# Editing a minibinder against a TNase-like domain-containing protein

The target is a TNase-like domain-containing protein from Hyphomicrobiales, possibly a single domain of it.

Target sequence: MHRWMIAVACAAAVTCAQPAPAQTIEGTVTRVIDGDTFDFQALRIRLCGIDAPERGDGGHRQAMRALTALIEGRRVRCVPVGAGSVCDGRSKLFNRKRIVAQCYLGTHDIAARMVISGHACDWVKFSGGAYRGGCRK

Starting binder sequence: SLEEILEEIITNYTDEEVRIEVRKLLKEIAEKGGLSEEQYDLMANLIVRMIIELRKELAKGDEDQDDAVKEVVSFIIKLIKSVLNGKSIELLID

Backbone model:
């Protein structure tokens, strides 16, 4: 008479709902347009939640050069808005010819680096304060 | 043409029809292009969301809808070409 007929299914610990995994797109940066906008492959990406100086504004060229030095020719990973970004629920996915996304170089948040370096400002309306620290131009 | 099909879908379909019919169209494209199910799902999710967001924006304003629709369609075509031509779009699950 075997004892294997007793199966004890241990109830696992009560678990909290796990967050959905972030979905990303990845590519090599081919061109920087300005301090918050760049091309990778055939796509144009707008960094969500920050505001860099526009063409004709002071600091535009410096912000563009800072982003270029950081990412041009390098492989970046982008989380489109709505797919697990810090801008989810506040920012649109698509802004006239651009995908709006939170992007990373390795583990470094690119938008955060642009704010910390003083080349972009946190845009709290869209970031929810994710890039707090102000801007320096 | 693909542009004309997308323009018709964006302009004349309900949001529910957009979600269904765009995915059907992209499924055919993905199968012919040899895309994985994950690449298809990423592409389809992005494109459906772009269309829904455009339609919400158009409902708010007095903008020339034809120009806005053509801009988004042009961008969608570029996205599809990027995915099909082996440019790196990878789904990363954290």

All structures and binding outcomes here are predictions, unsupported by affinity measurements.

## Variant 1

F to H at position 75, in binder helix 4, is predicted to be neutral. The starting design cannot be placed reliably on the target, whereas H75 hydrogen-bonds to the backbone of target R96 and touches K97. These contacts bring no clear gain, so the start remains the current lead.

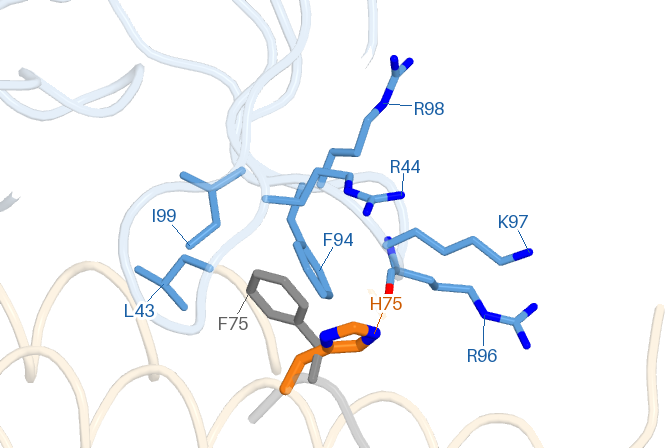
F (gray) to H (orange) at position 75, with target residues in blue, including R96 and K97. The close-ups each come from a single predicted structure, whose polar contacts are dashed; the text counts only contacts that most of the models share.

## Variant 2

L to Q at position 79, also in helix 4, underperforms in silico. The edit makes a hydrophobic position polar, but neither design docks convincingly, so contacts cannot explain the decline.

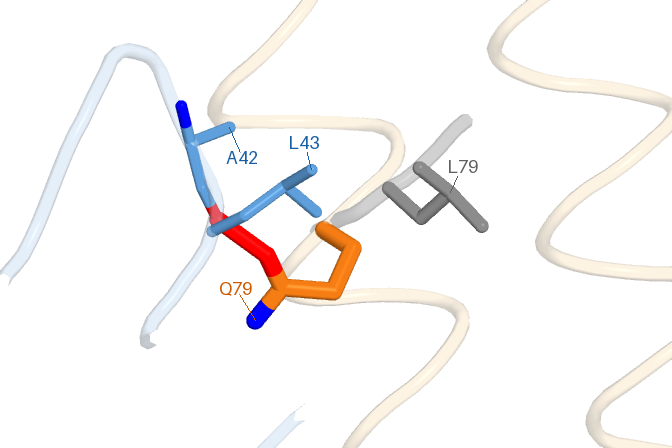
L to Q at position 79, with target A42 and L43.

## Variant 3

R to T at position 49 with M to F at position 50 is predicted to be deleterious. With no dependable binding mode before or after, the cause is unclear, and neither helix 3 edit can be singled out.

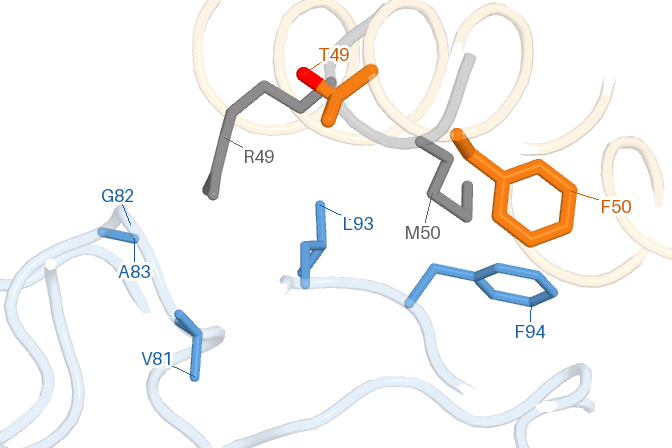
R to T at position 49 and M to F at position 50, with target V81, L93 and F94.

## Variant 4

D to E at position 94, which ends the binder's strand, is predicted to be tolerated, with little change. The longer acid only grazes target P21, and the starting design stays the current lead.

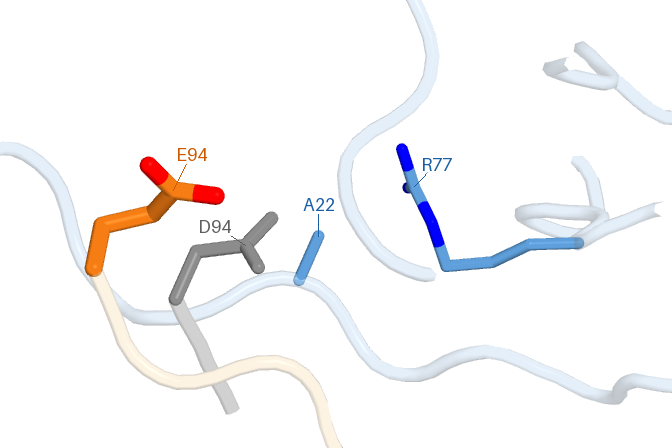
D to E at position 94, with target A22 and R77.

## Variant 5

With F to R at position 75, the design underperforms in silico. A flexible, charged side chain replaces the aromatic ring, and the binder's placement remains too uncertain to interpret.

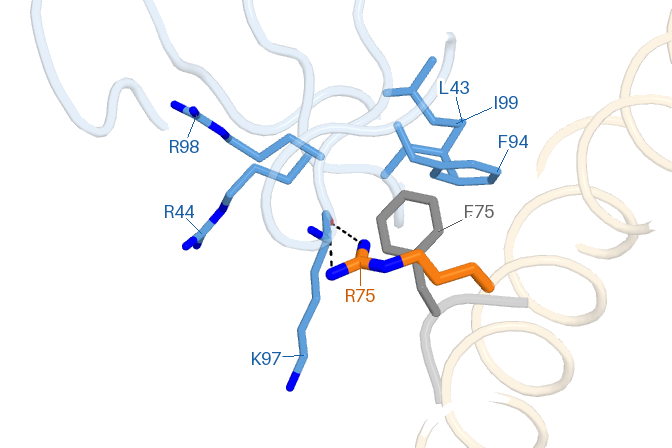
F to R at position 75, with target L43, F94 and K97.

## Variant 6

L to S at position 92, in the binder's strand, is predicted to be strongly beneficial. The binder now adopts a defined pose, in which S92 pairs backbone to backbone with target T24 and also hydrogen-bonds to it through its side chain. A small hydroxyl-bearing residue probably suits this threonine neighbour better than leucine, helping the two strands align. This variant becomes the current lead.

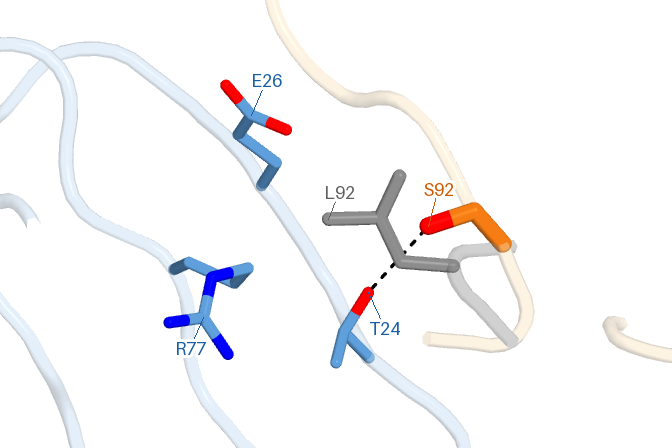
L to S at position 92, with target T24, E26 and R77.

## Variant 7

After F to A at position 75, the modelled interface deteriorates sharply. In the current lead, the ring nestles among target L43, F94, K97 and I99. Alanine reaches only F94, and binder I89 also loses target F40. A methyl group seems too small to fill this largely hydrophobic site.

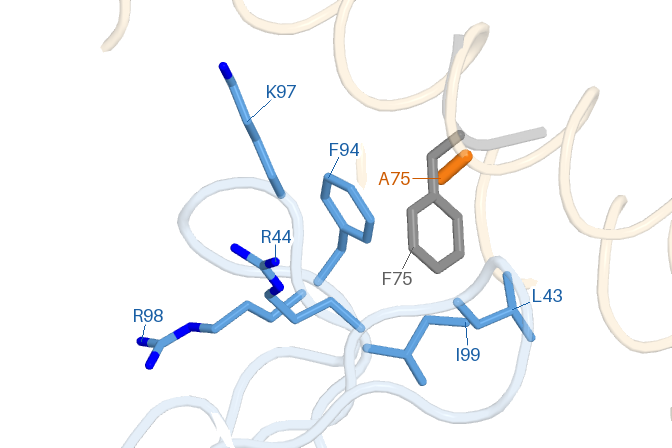
F to A at position 75, with target L43, F94, K97 and I99.

## Variant 8

L to R at position 42, in helix 3, is predicted to be highly damaging. Leucine rests against target Q23, which arginine scarcely reaches. Farther along the helix, binder E53 loses its hydrogen bond to the backbone of target L93, suggesting that the long, charged residue disturbs how the helix sits.

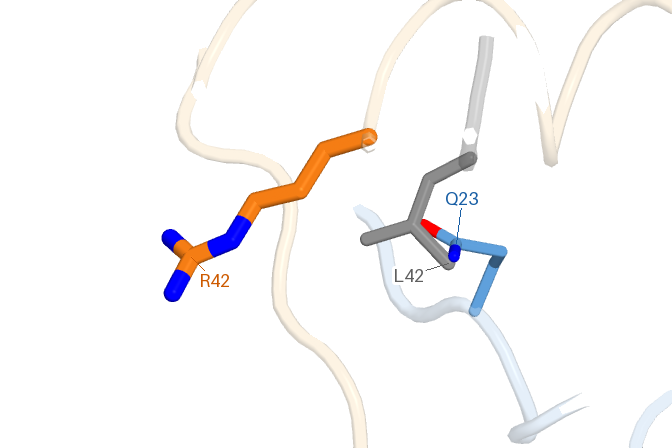
L to R at position 42, with target Q23.

## Variant 9

I to V at position 89 with D to Q at position 94 outperforms the current lead in silico. In the binder's loop, V89 keeps isoleucine's hydrophobic contacts with target I25, F40 and L43. Binder Q94 retains backbone pairing with target A22 and contact with T24 and R77, but gives up the salt bridge to R77. Binder E53 gains contact with target K92.

These changes do not clearly explain the gain, and neither edit can be credited alone. Both join S92 in the current lead.

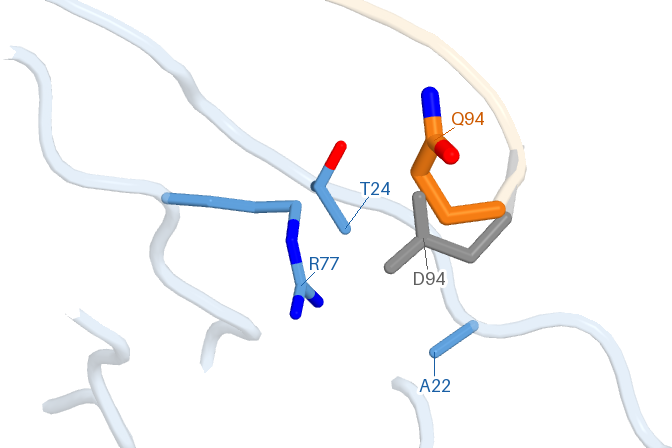
D to Q at position 94, with target A22, T24 and R77.

## Variant 10

L to Q at position 46 with F to T at position 75 is predicted to be severely deleterious. Before the edits, binder L46 in helix 3 lies against target I25, P80 and L93, while binder F75 fills its hydrophobic site. Afterwards, no reliable pose remains. Polar replacements probably weaken this nonpolar packing, although their separate effects are unknown.

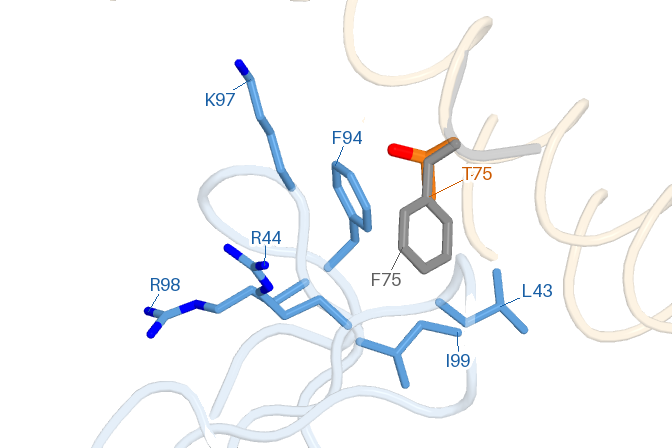
F to T at position 75, overlaid on the earlier design's pose, with target L43, F94 and I99.

## Variant 11

With R to L at position 49 and M to V at position 50, the modelled interface deteriorates greatly. Binder L49 touches target G82 and A83 but lacks arginine's hydrogen bond to the V81 backbone and its contact with L93. Binder V50 keeps target L93 but loses F94. Binder L46 and E53 also part from target L93, and E53 from target K92. The longer original side chains may be needed to hold this target loop.

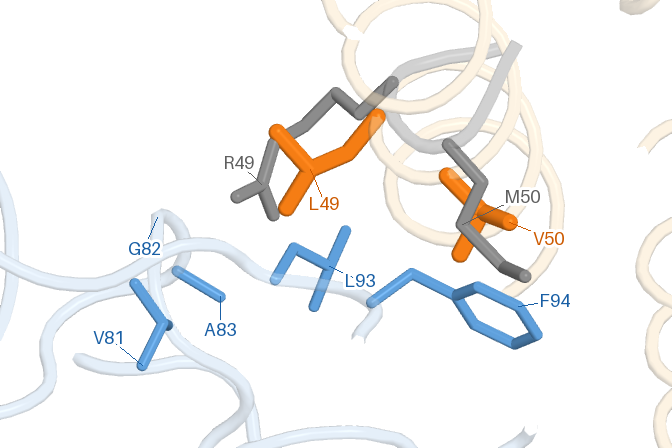
R to L at position 49 and M to V at position 50, with target V81, G82, L93 and F94.

## Variant 12

V to E at position 72, in helix 4, underperforms by a wide margin in silico. Valine sits against target F94, whereas the glutamate variant has no dependable placement. Burying a charge beside that aromatic ring is probably costly.

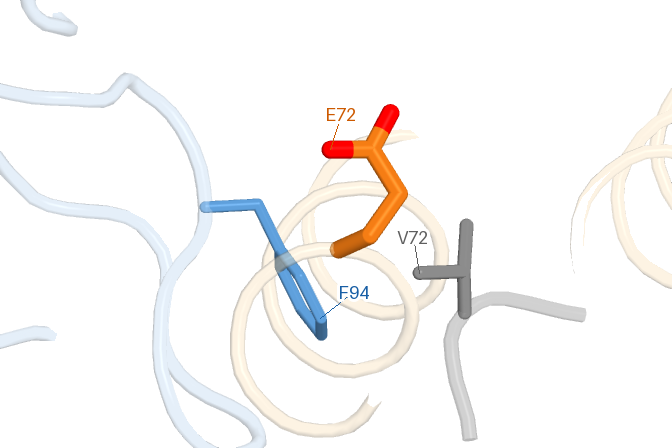
V to E at position 72, overlaid on the earlier design's pose, with target F94.

## Variant 13

S to F at position 88 with E to K at position 90 is predicted to be damaging. In the binder's loop, F88 touches target Q41 without serine's hydrogen bond. In its strand, K90 keeps backbone pairing with target E26 and removes the like-charge opposition there, but forfeits the salt bridge to target R75. Binder V89 also loses target I25 and F40, and binder E53 loses target K92. Either edit could be responsible.

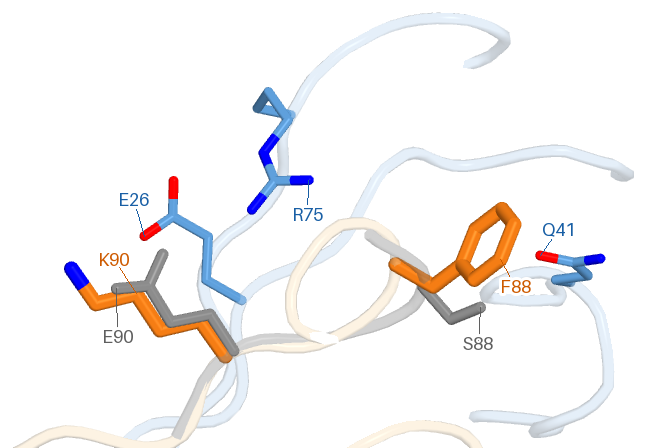
S to F at position 88 and E to K at position 90, with target E26, Q41 and R75.

## Variant 14

E to Q at position 53 with S to F at position 88 underperforms in silico. Binder Q53 still touches target K92 and hydrogen-bonds to the L93 backbone, trading its packing against L93 for a bond to the F94 backbone. Again, binder position 88 loses its hydrogen bond to target Q41, and binder V89 leaves target I25 and F40. This recurrence suggests that the bulky F88 displaces the binder's loop, though no variant isolates it.

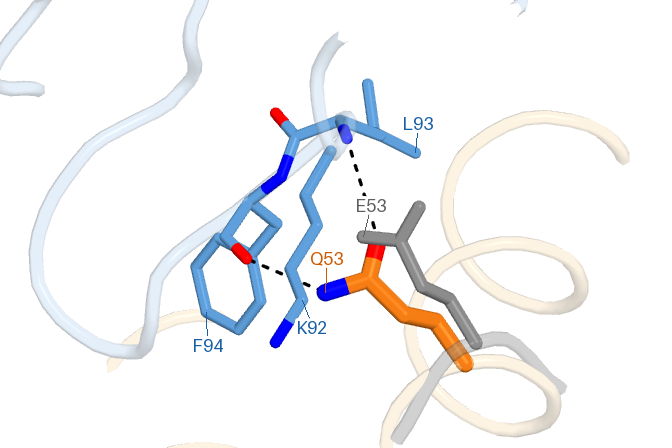
E to Q at position 53, with target K92, L93 and F94.

## Variant 15

L to I at position 91, in the binder's strand, is predicted to be strongly deleterious. Leucine fits against target I25, while isoleucine only brushes Q23, T24 and I25. Binder V89 and E53 lose target I25 and K92, respectively. The two isomers are similarly hydrophobic, so branching nearer the backbone is the likely problem.

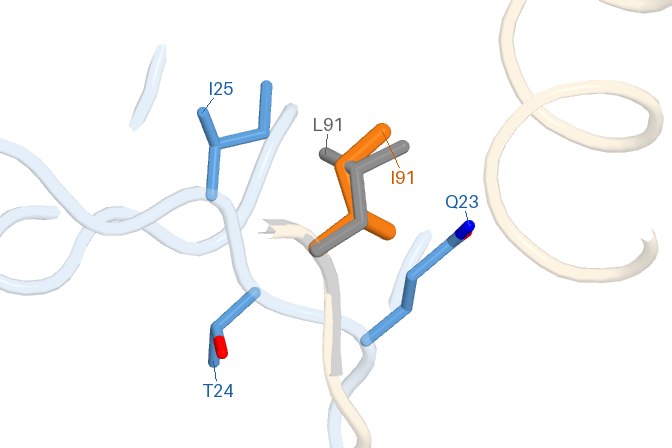
L to I at position 91, with target Q23, T24 and I25.

## Variant 16

With F to V at position 75, the modelled interface deteriorates. Valine keeps target F94, K97 and I99 but misses L43. Binder E53, S82 and S88 also lose their respective contacts with target K92, L43 and Q41. The penalty is milder than alanine's on the earlier lead, consistent with valine partly filling the site.

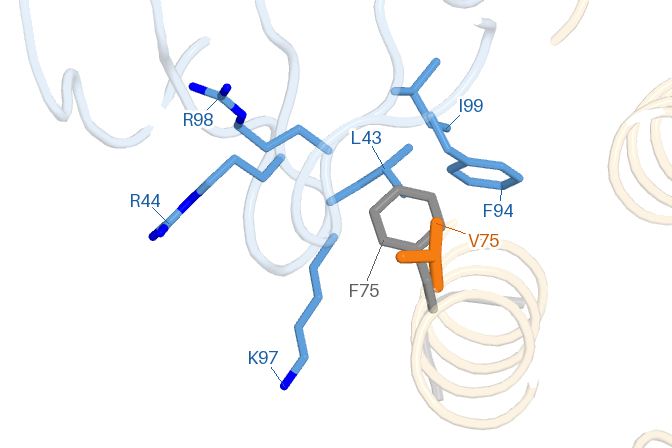
F to V at position 75, with target L43, F94, K97 and I99.

## Final design and target preferences

The best design is variant 9, which far outperforms the start in silico and has a confidently predicted interface. It carries I to V at position 89, L to S at position 92 and D to Q at position 94.

Final binder sequence: SLEEILEEIITNYTDEEVRIEVRKLLKEIAEKGGLSEEQYDLMANLIVRMIIELRKELAKGDEDQDDAVKEVVSFIIKLIKSVLNGKSVELSIQ

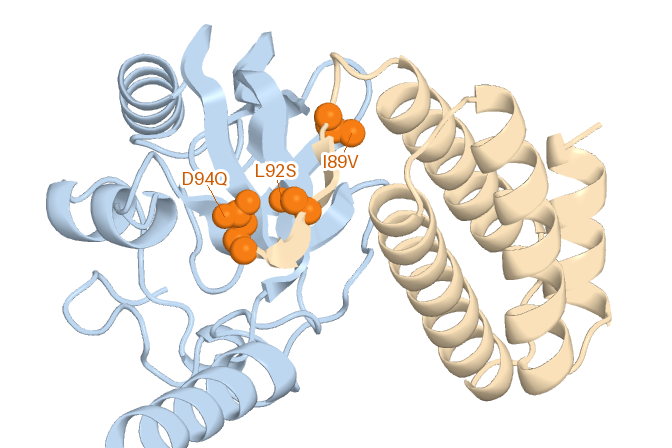
The final complex, with the target pale blue, the binder pale orange and side chains that differ from the start as orange spheres.

The predictions favor a binder strand whose positions 90, 92 and 94 pair with the backbones of target E26, T24 and A22. Serine at 92 gives the clearest gain, and leucine at 91 fits target I25. Binder V89 and Q94 are favored as a pair.

On the helices, the models favor hydrophobic side chains: a large aromatic at 75 for target L43, F94 and I99, with binder L46, M50 and V72 covering the patch around target L93 and F94. Binder R49, E53 and S88 supply hydrogen bonds, although their edits are assessed only in combination.

The predictions argue against shrinking position 75, placing arginine at 42 or glutamate at 72, or using isoleucine at 91. More tentatively, they disfavor polar residues at 46 and 79, shorter side chains at 49 and 50, and a bulky ring at 88.